# Mutating a nanobody against ribosomal protein uL23

Target, large ribosomal subunit protein uL23: MNPRNVVIRPVVSEKSYALLAAGKYTFRVHDRAHKTQIRQAVEEIFGVRVLAVRTMNVKPKPKRRGHTSGHRRKWKKAVVQLHPDDSIELFEGQEA

Starting nanobody (numbered sequentially, not by an antibody scheme): EVQLVESGGGLVQAGGSLRLSCVASGISVKNHILAWYRQPPGNERDWVATILLSGTNYADSVKGRFTVSRDNAKNTLYLQMNSLEPEDTATYYCWDLFNNIWGQGTLVTVSS

Modelled complex:
Amino acid sequence: MNPRNVVIRPVVSEKSYALLAAGKYTFRVHDRAHKTQIRQAVEEIFGVRVLAVRTMNVKPKPKRRGHTSGHRRKWKKAVVQLHPDDSIELFEGQEA
Amino acid sequence: EVQLVESGGGLVQAGGSLRLSCVASGISVKNHILAWYRQPPGNERDWVATILLSGTNYADSVKGRFTVSRDNAKNTLYLQMNSLEPEDTATYYCWDLFNNIWGQGTLVTVSS
Repeated sequence: MNPRNVVIRPVVSEKSYALLAAGKYTFRVHDRAHKTQIRQAVEEIFGVRVLAVRTMNVKPKPKRRGHTSGHRRKWKKAVVQLHPDDSIELFEGQEA
Repeated sequence: EVQLVESGGGLVQAGGSLRLSCVASGISVKNHILAWYRQPPGNERDWVATILLSGTNYADSVKGRFTVSRDNAKNTLYLQMNSLEPEDTATYYCWDLFNNIWGQGTLVTVSS
């Protein structure tokens, strides 16, 4: 695992978008990333203060039609709570 | 298709300056969060700088020496590197956050 690449991309969904109002940002992260690595990466890359990180493993749920089963293991999601005075302006196409 | 192409690398003496370019296609650099990373020989990629929609952020090791900027007319991201040190020797890559797309890199060698 390359610890420098712990943040892969933003997670864009109705749920993750709603969390923005509470100052919570959702990212797909490398599956071997730890909370401390995620905190450090987000603070450094975006220049923000991180108060908390929650991680969860998410199982892929491929559709039966056109099933491609190569990488069916779980991926890791992180919900990052920023300081109330900080924000990240993430979106160009919000409906990704 | 989104594509990023770095250029401007080369050999430079310590204390010198270089400007790297990252030409984008398939996106507008004006509206994307972009970053520079570097990979020193035999090491993993390290974050260098991020240009946000409304600001910039730099790794401590390059603050005051490196400046990231956009040229919207040329759809290009720049990295101005001043006061170069041998420790800055690396392949430099640009990165687009939203699409998670990397360029192929440009080599910078700083000789003492």

All structures and binding effects described here are computed predictions, not experimental measurements.

## Design 1: F98N

As a result of F98N, predicted affinity toward the target is neither gained nor lost. In the nanobody's CDR3 loop, F98 rests against target V12, whereas N98 forms a hydrogen bond with the backbone of target L90. Trading a nonpolar contact for a polar one appears to come out about even, and the starting sequence remains the parent.

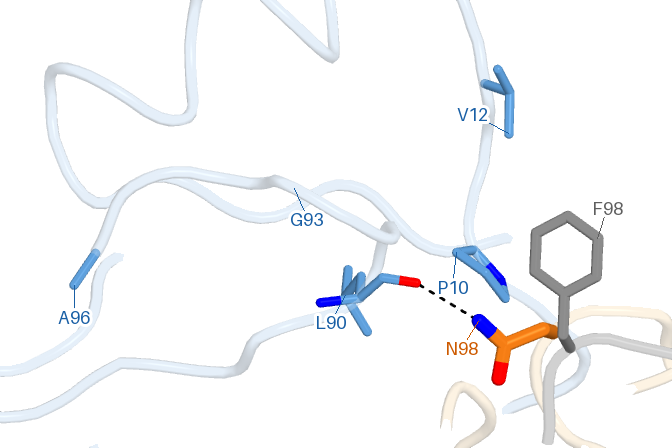
F98N, with the old side chain gray, the new one orange, and target residues including V12 and L90 blue. The close-ups each come from a single predicted structure, whose polar contacts are dashed; only those that persist from model to model count as bonds in the text.

## Design 2: S54H, N57W, F98N, N100Y

Variant S54H/N57W/F98N/N100Y, modelled against the target, shows a loss in affinity. It has no reliable bound structure, so its contacts are unknown. In the parent, CDR2 residue N57 hydrogen-bonds to the backbone of target E44, and CDR3 residue N100 touches target I8. Large aromatic rings may fit these sites poorly, but no single mutation can be blamed.

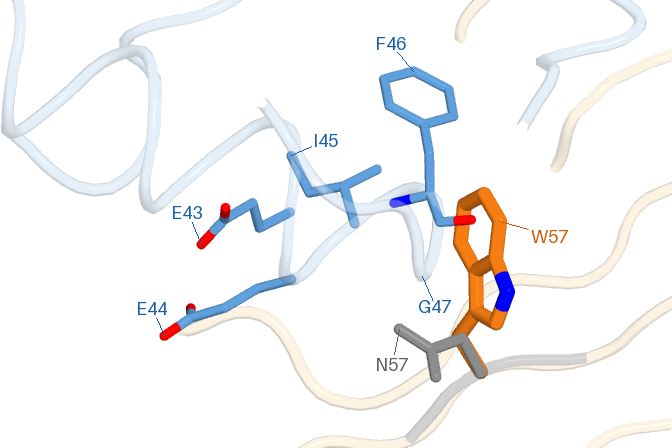
N57W superimposed on the parent complex, near target E44, I45 and F46.

## Design 3: I33L, N57D, L97F, N100M

Calculations indicate that I33L, N57D, L97F and N100M together disfavor complex formation. The mutations span all three CDR loops, replacing residues that meet target L90, the E44 backbone, P10 and F46, and I8, respectively. The variant cannot be placed with confidence, and the four effects cannot be separated.

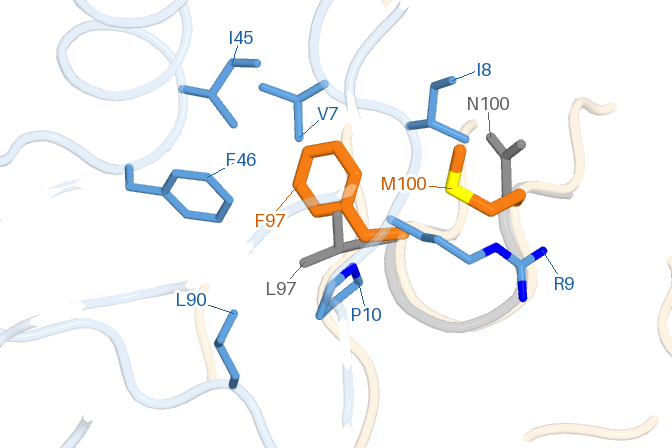
L97F and N100M superimposed on the parent complex, near target I8, P10 and F46.

## Design 4: N100M

As a result of N100M, predicted affinity is lost. The parent's small, polar N100 lies against target I8, and with methionine no dependable binding arrangement emerges. Although isoleucine is a hydrophobic neighbor, the longer side chain may be hard to accommodate. This mutation could also account for some of the loss in design 3.

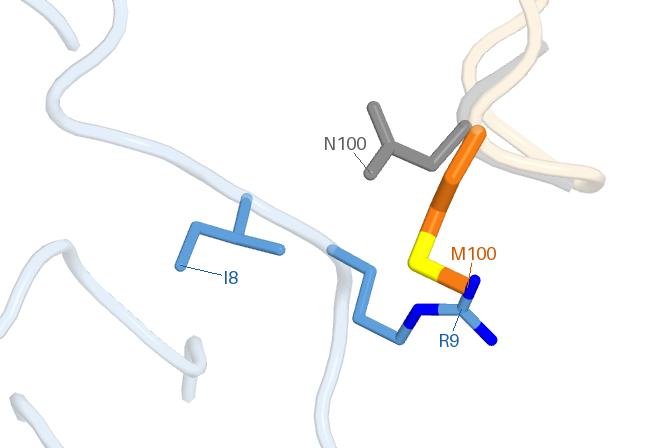
N100M superimposed on the parent complex, beside target I8 and R9.

## Design 5: L97F, F98N

Variant L97F/F98N shows a large gain in computed affinity. In CDR3, L97 reaches only target P10 and F46, while F97 keeps both and adds V7, I8, R9 and F27. The broad ring seems to fill a largely hydrophobic patch that leucine only partly covers. Nanobody N98 gives up phenylalanine's contact with target V12, but hydrogen-bonds to the target L90 backbone and, through its own backbone, to target R9.

Because F98N alone is neutral, L97F is the likelier source of the gain, though it may depend on its new neighbor. This design becomes the parent.

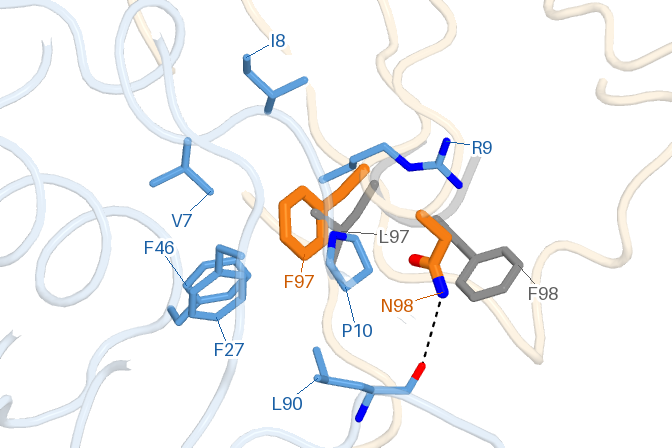
L97F and F98N with target residues including R9, P10, F27, F46 and L90.

## Design 6: L53D

Calculations indicate that L53D strongly disfavors complex formation. In the parent, CDR2 residue L53 lies against target E89 and F91; the variant has no trustworthy placement. Aspartate probably costs twice, by removing nonpolar surface from beside an aromatic ring and by bringing negative charge close to a glutamate.

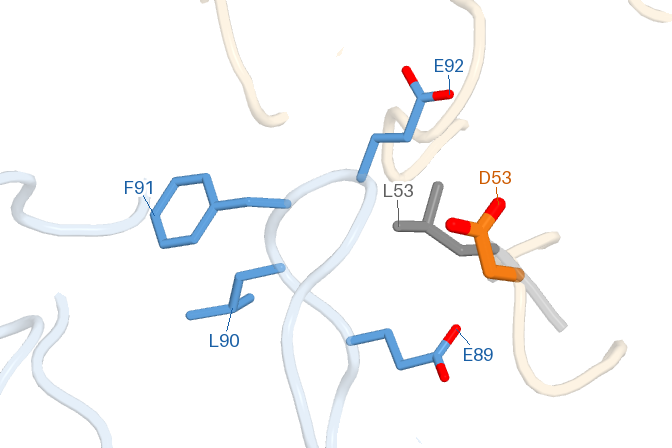
L53D superimposed on the parent complex, near target E89 and F91.

## Design 7: L52V, N57G, F97N, N98D

As a result of L52V, N57G, F97N and N98D, predicted affinity falls sharply. No convincing complex is obtained. The mutations shorten nanobody L52, which touches target F46, remove the F97 ring, and alter two asparagines that hydrogen-bond to the target backbone. Any of these changes could contribute.

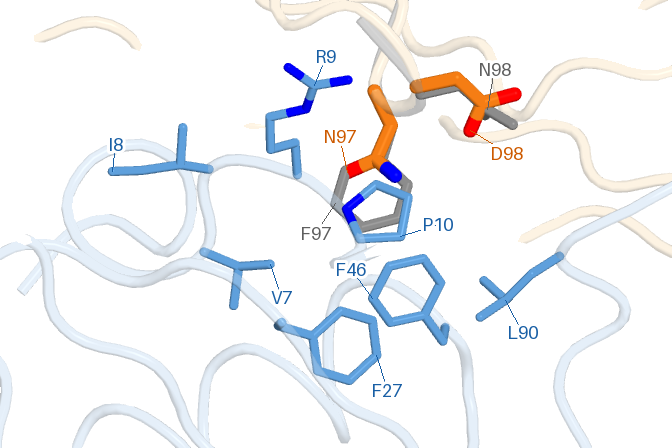
F97N and N98D superimposed on the parent complex, near target R9, P10, F46 and L90.

## Design 8: T50I

Variant T50I, modelled against the target, shows a gain in affinity. In CDR2, T50 touches target I45 and hydrogen-bonds to its backbone. Isoleucine forfeits that bond but contacts both I45 and F46 on the target helix, while nanobody I33 loses a contact with F46. Nonpolar coverage of these hydrophobic side chains apparently outweighs what is given up. T50I joins L97F and F98N in the parent.

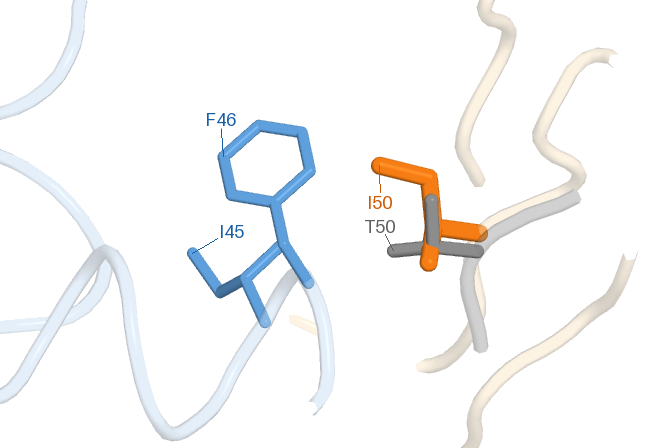
T50I beside target I45 and F46.

## Design 9: N31Y, L53N, S54N, N98E

Calculations indicate that N31Y, L53N, S54N and N98E strongly disfavor complex formation. The bound geometry is uncertain. Parent residues N31 and S54 only graze target E92 and E89, respectively, so suspicion falls more on the other two mutations. L53N puts a polar group beside target F91, and N98E may disturb the bond to the target L90 backbone.

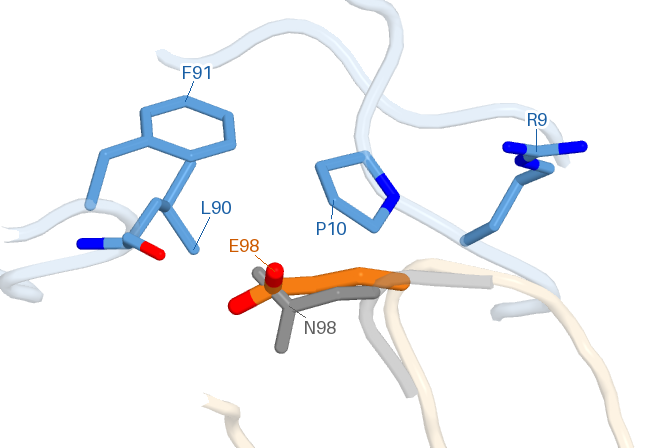
N98E superimposed on the parent complex, near target R9 and L90.

## Design 10: N100D

As a result of N100D, predicted affinity is lost. Aspartate touches target I8 and R9 just as asparagine does, and the nanobody's framework residue E44 gains a contact with target N2. An acid beside an arginine might seem attractive, but no salt bridge appears. The contacts do not explain this loss.

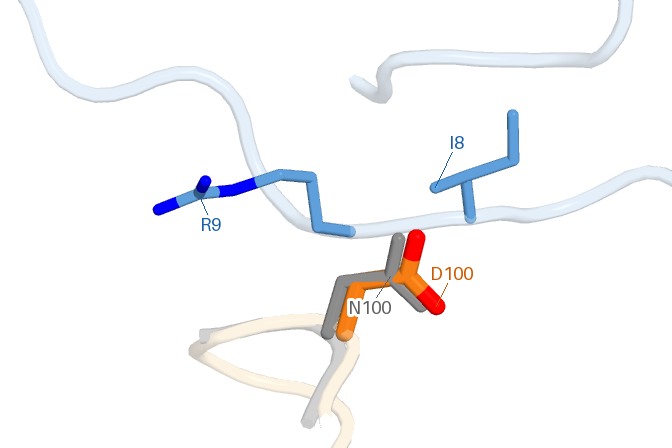
N100D beside target I8 and R9.

## Design 11: S54G

Variant S54G shows essentially no change in computed affinity. Nanobody S54 only brushes target E89, and glycine makes no lasting contact. The serine side chain seems to contribute little, and the parent is retained.

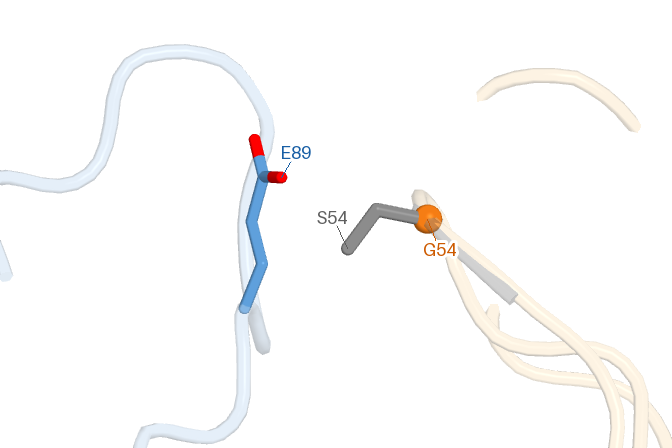
S54G near target E89.

## Design 12: K30R, L53I, S54R, F97L

Calculations indicate that K30R, L53I, S54R and F97L strongly disfavor complex formation. Nanobody R54 gains a salt bridge with target E89, and nanobody N31 settles against target E92, while CDR1 position 30 remains without a steady partner. However, I53 loses target F91, and L97 retains only target P10 and F46. The lost packing probably outweighs the new charge pair.

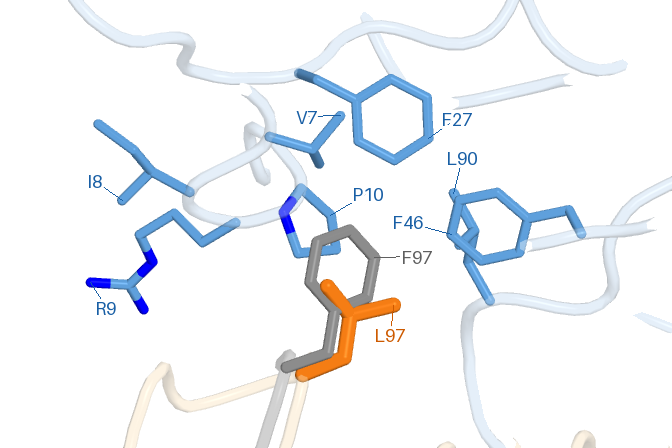
F97L with target residues including V7, P10, F27 and F46.

## Design 13: I50T, L53I, S54R, F97L

As a result of I50T, L53I, S54R and F97L, much predicted affinity is lost. Nanobody T50 recovers its bond to the target I45 backbone but leaves target F46, which nanobody I33 touches again. R54 forms its salt bridge with target E89, and this time I53 keeps target F91. The packing loss shared with design 12 is at position 97, which points toward F97L without isolating it.

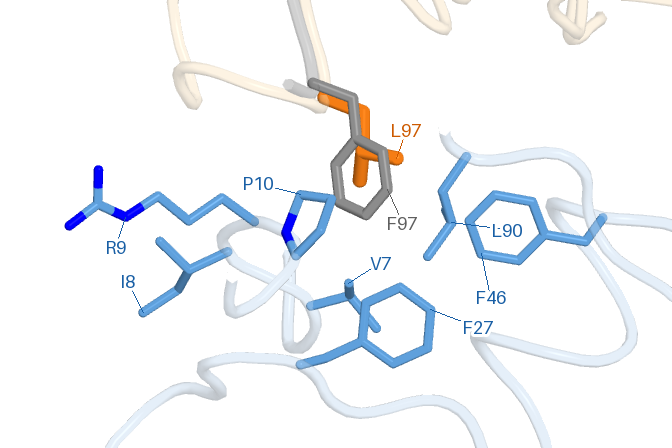
F97L with target residues including I8, R9, P10 and F46.

## Design 14: F97N

Variant F97N, modelled against the target, shows a large loss in affinity. No reliable complex remains. This single mutation isolates the importance of position 97: a small polar amide presumably cannot replace a ring that spans target V7 through P10, F27 and F46. It may also suffice to explain design 7.

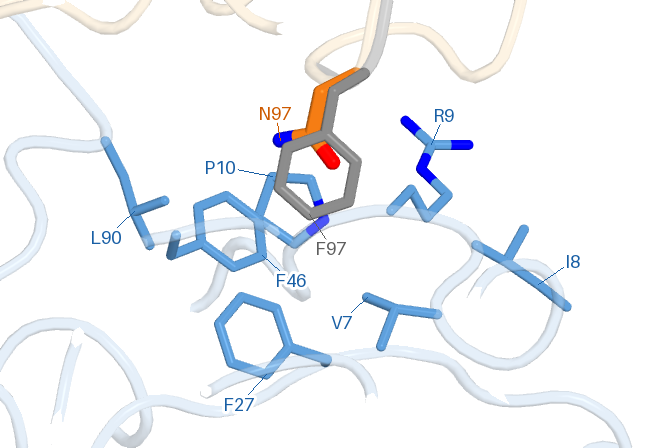
F97N superimposed on the parent complex, near target P10, F27 and F46.

## Design 15: I33T, I50L, L52I, L53F

Calculations indicate that I33T, I50L, L52I and L53F strongly disfavor complex formation. In the parent, these four positions together cover target I45, F46 and E89 through F91. The variant's placement is unresolved, even though three mutations preserve hydrophobic character. Side-chain shape may matter here, or the polar threonine may be a poor partner for target L90.

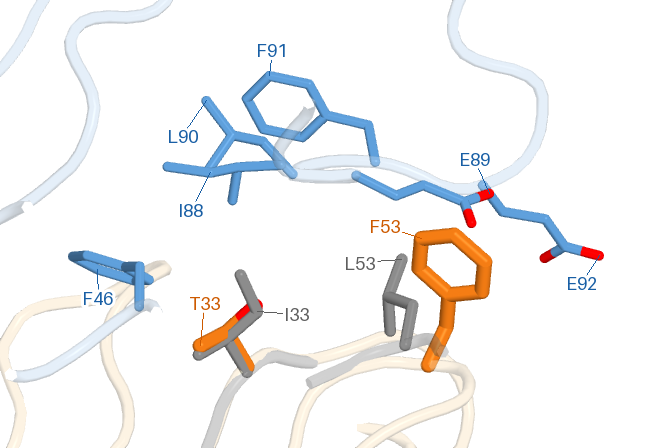
L53F and I33T superimposed on the parent complex, near target F46, L90 and F91.

## Design 16: K30R, S54G, F97L, N98F

As a result of K30R, S54G, F97L and N98F, predicted affinity drops steeply. The variant's contacts cannot be assigned reliably. S54G is neutral alone, and the parent's K30 has no steady target contact. The likeliest cause is therefore the CDR3 pair, which reverses design 5.

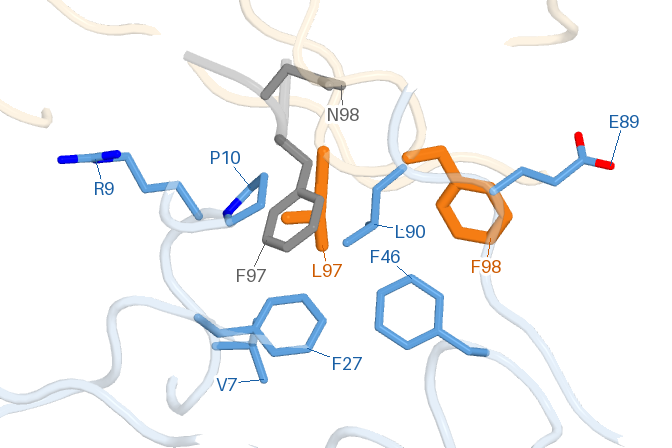
F97L and N98F with target residues including R9, P10, F46 and L90.

## Design 17: K30R, N100G

Variant K30R/N100G shows no appreciable change in computed affinity. Neither lysine nor arginine at nanobody position 30 holds a target contact, and G100 only grazes target I8 and R9. The packing of N100 thus appears dispensable, even though methionine and aspartate are unfavorable replacements. The parent is unchanged.

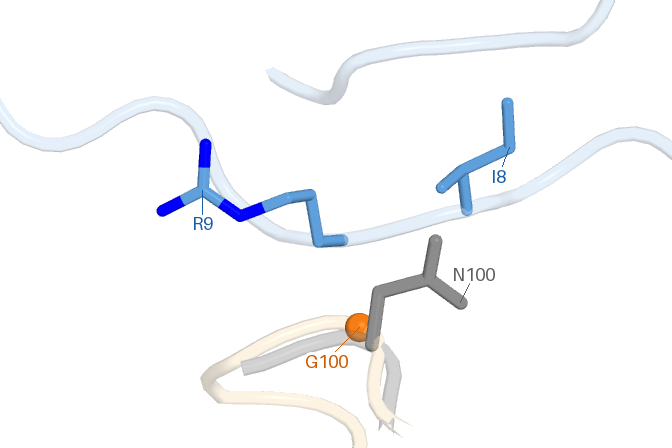
N100G beside target I8 and R9.

## Design 18: S54T, N57S, N99L, N100V

Calculations indicate that S54T, N57S, N99L and N100V strongly disfavor complex formation. Without a credible bound structure, explanations are tentative. Serine may be too short to preserve the bonds from nanobody N57 to the backbone of target E44 and I45. The two CDR3 mutations also put branched, nonpolar groups near charged target R9.

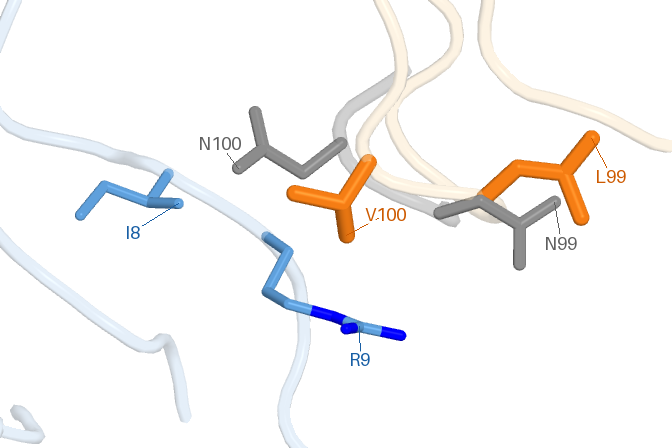
N100V and N99L superimposed on the parent complex, beside target I8 and R9.

## Design 19: K30R, S54H, W95L, N100G

As a result of K30R, S54H, W95L and N100G, predicted affinity is gained. Nanobody H54 hydrogen-bonds to target E89, which serine scarcely reaches. In CDR3, L95 gives up tryptophan's contact with target I8, and G100 only skims target I8 and R9. Nanobody R30 has no steady partner.

Since K30R and N100G together are neutral, the gain probably comes from S54H, W95L or both. The new hydrogen bond is a plausible cause, but neither mutation is tested alone. All four are kept.

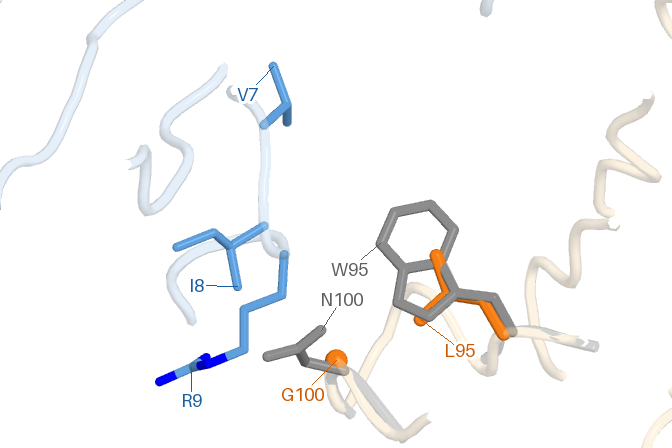
N100G and W95L near target V7, I8 and R9.

## What uL23 wants from a binder

Design 19 is the best overall, with predicted binding far better than that of the starting nanobody. It carries K30R, T50I, S54H, W95L, L97F, F98N and N100G.

Final sequence: EVQLVESGGGLVQAGGSLRLSCVASGISVRNHILAWYRQPPGNERDWVAIILLHGTNYADSVKGRFTVSRDNAKNTLYLQMNSLEPEDTATYYCLDFNNGIWGQGTLVTVSS

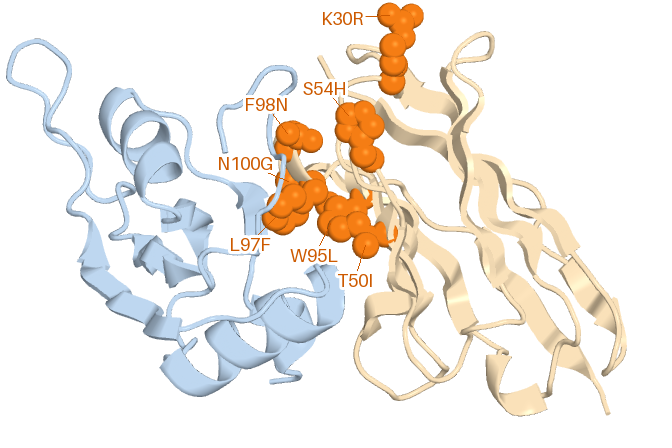
The final complex, with the target pale blue, the nanobody pale orange, and side chains that differ from the start as orange spheres.

The predictions favor a well-filled hydrophobic center. The clearest preference is for phenylalanine at nanobody position 97, covering target V7 through P10, F27 and F46. Isoleucine is preferred to threonine at position 50, against target I45 and F46, and leucine suits position 53, against target E89 and F91. Nanobody L52 and I33 extend this surface over target F46 and L90, respectively.

Around that center, the favored designs use polar side chains: N57 bonds to the backbone of target E44 and I45, N98 to that of target L90, and H54 to target E89. The unmutated framework also participates. Nanobody D46 forms a salt bridge with target R4, nanobody E44 and R45 bond to target N2 and N5, and nanobody W47 lies against target R4, E44 and I45.

The predictions argue against a smaller or polar residue at nanobody position 97, aspartate at 53, and methionine or aspartate at 100, where glycine is tolerated. They also suggest that a salt bridge at the edge of this interface is unlikely to repay packing lost at its center.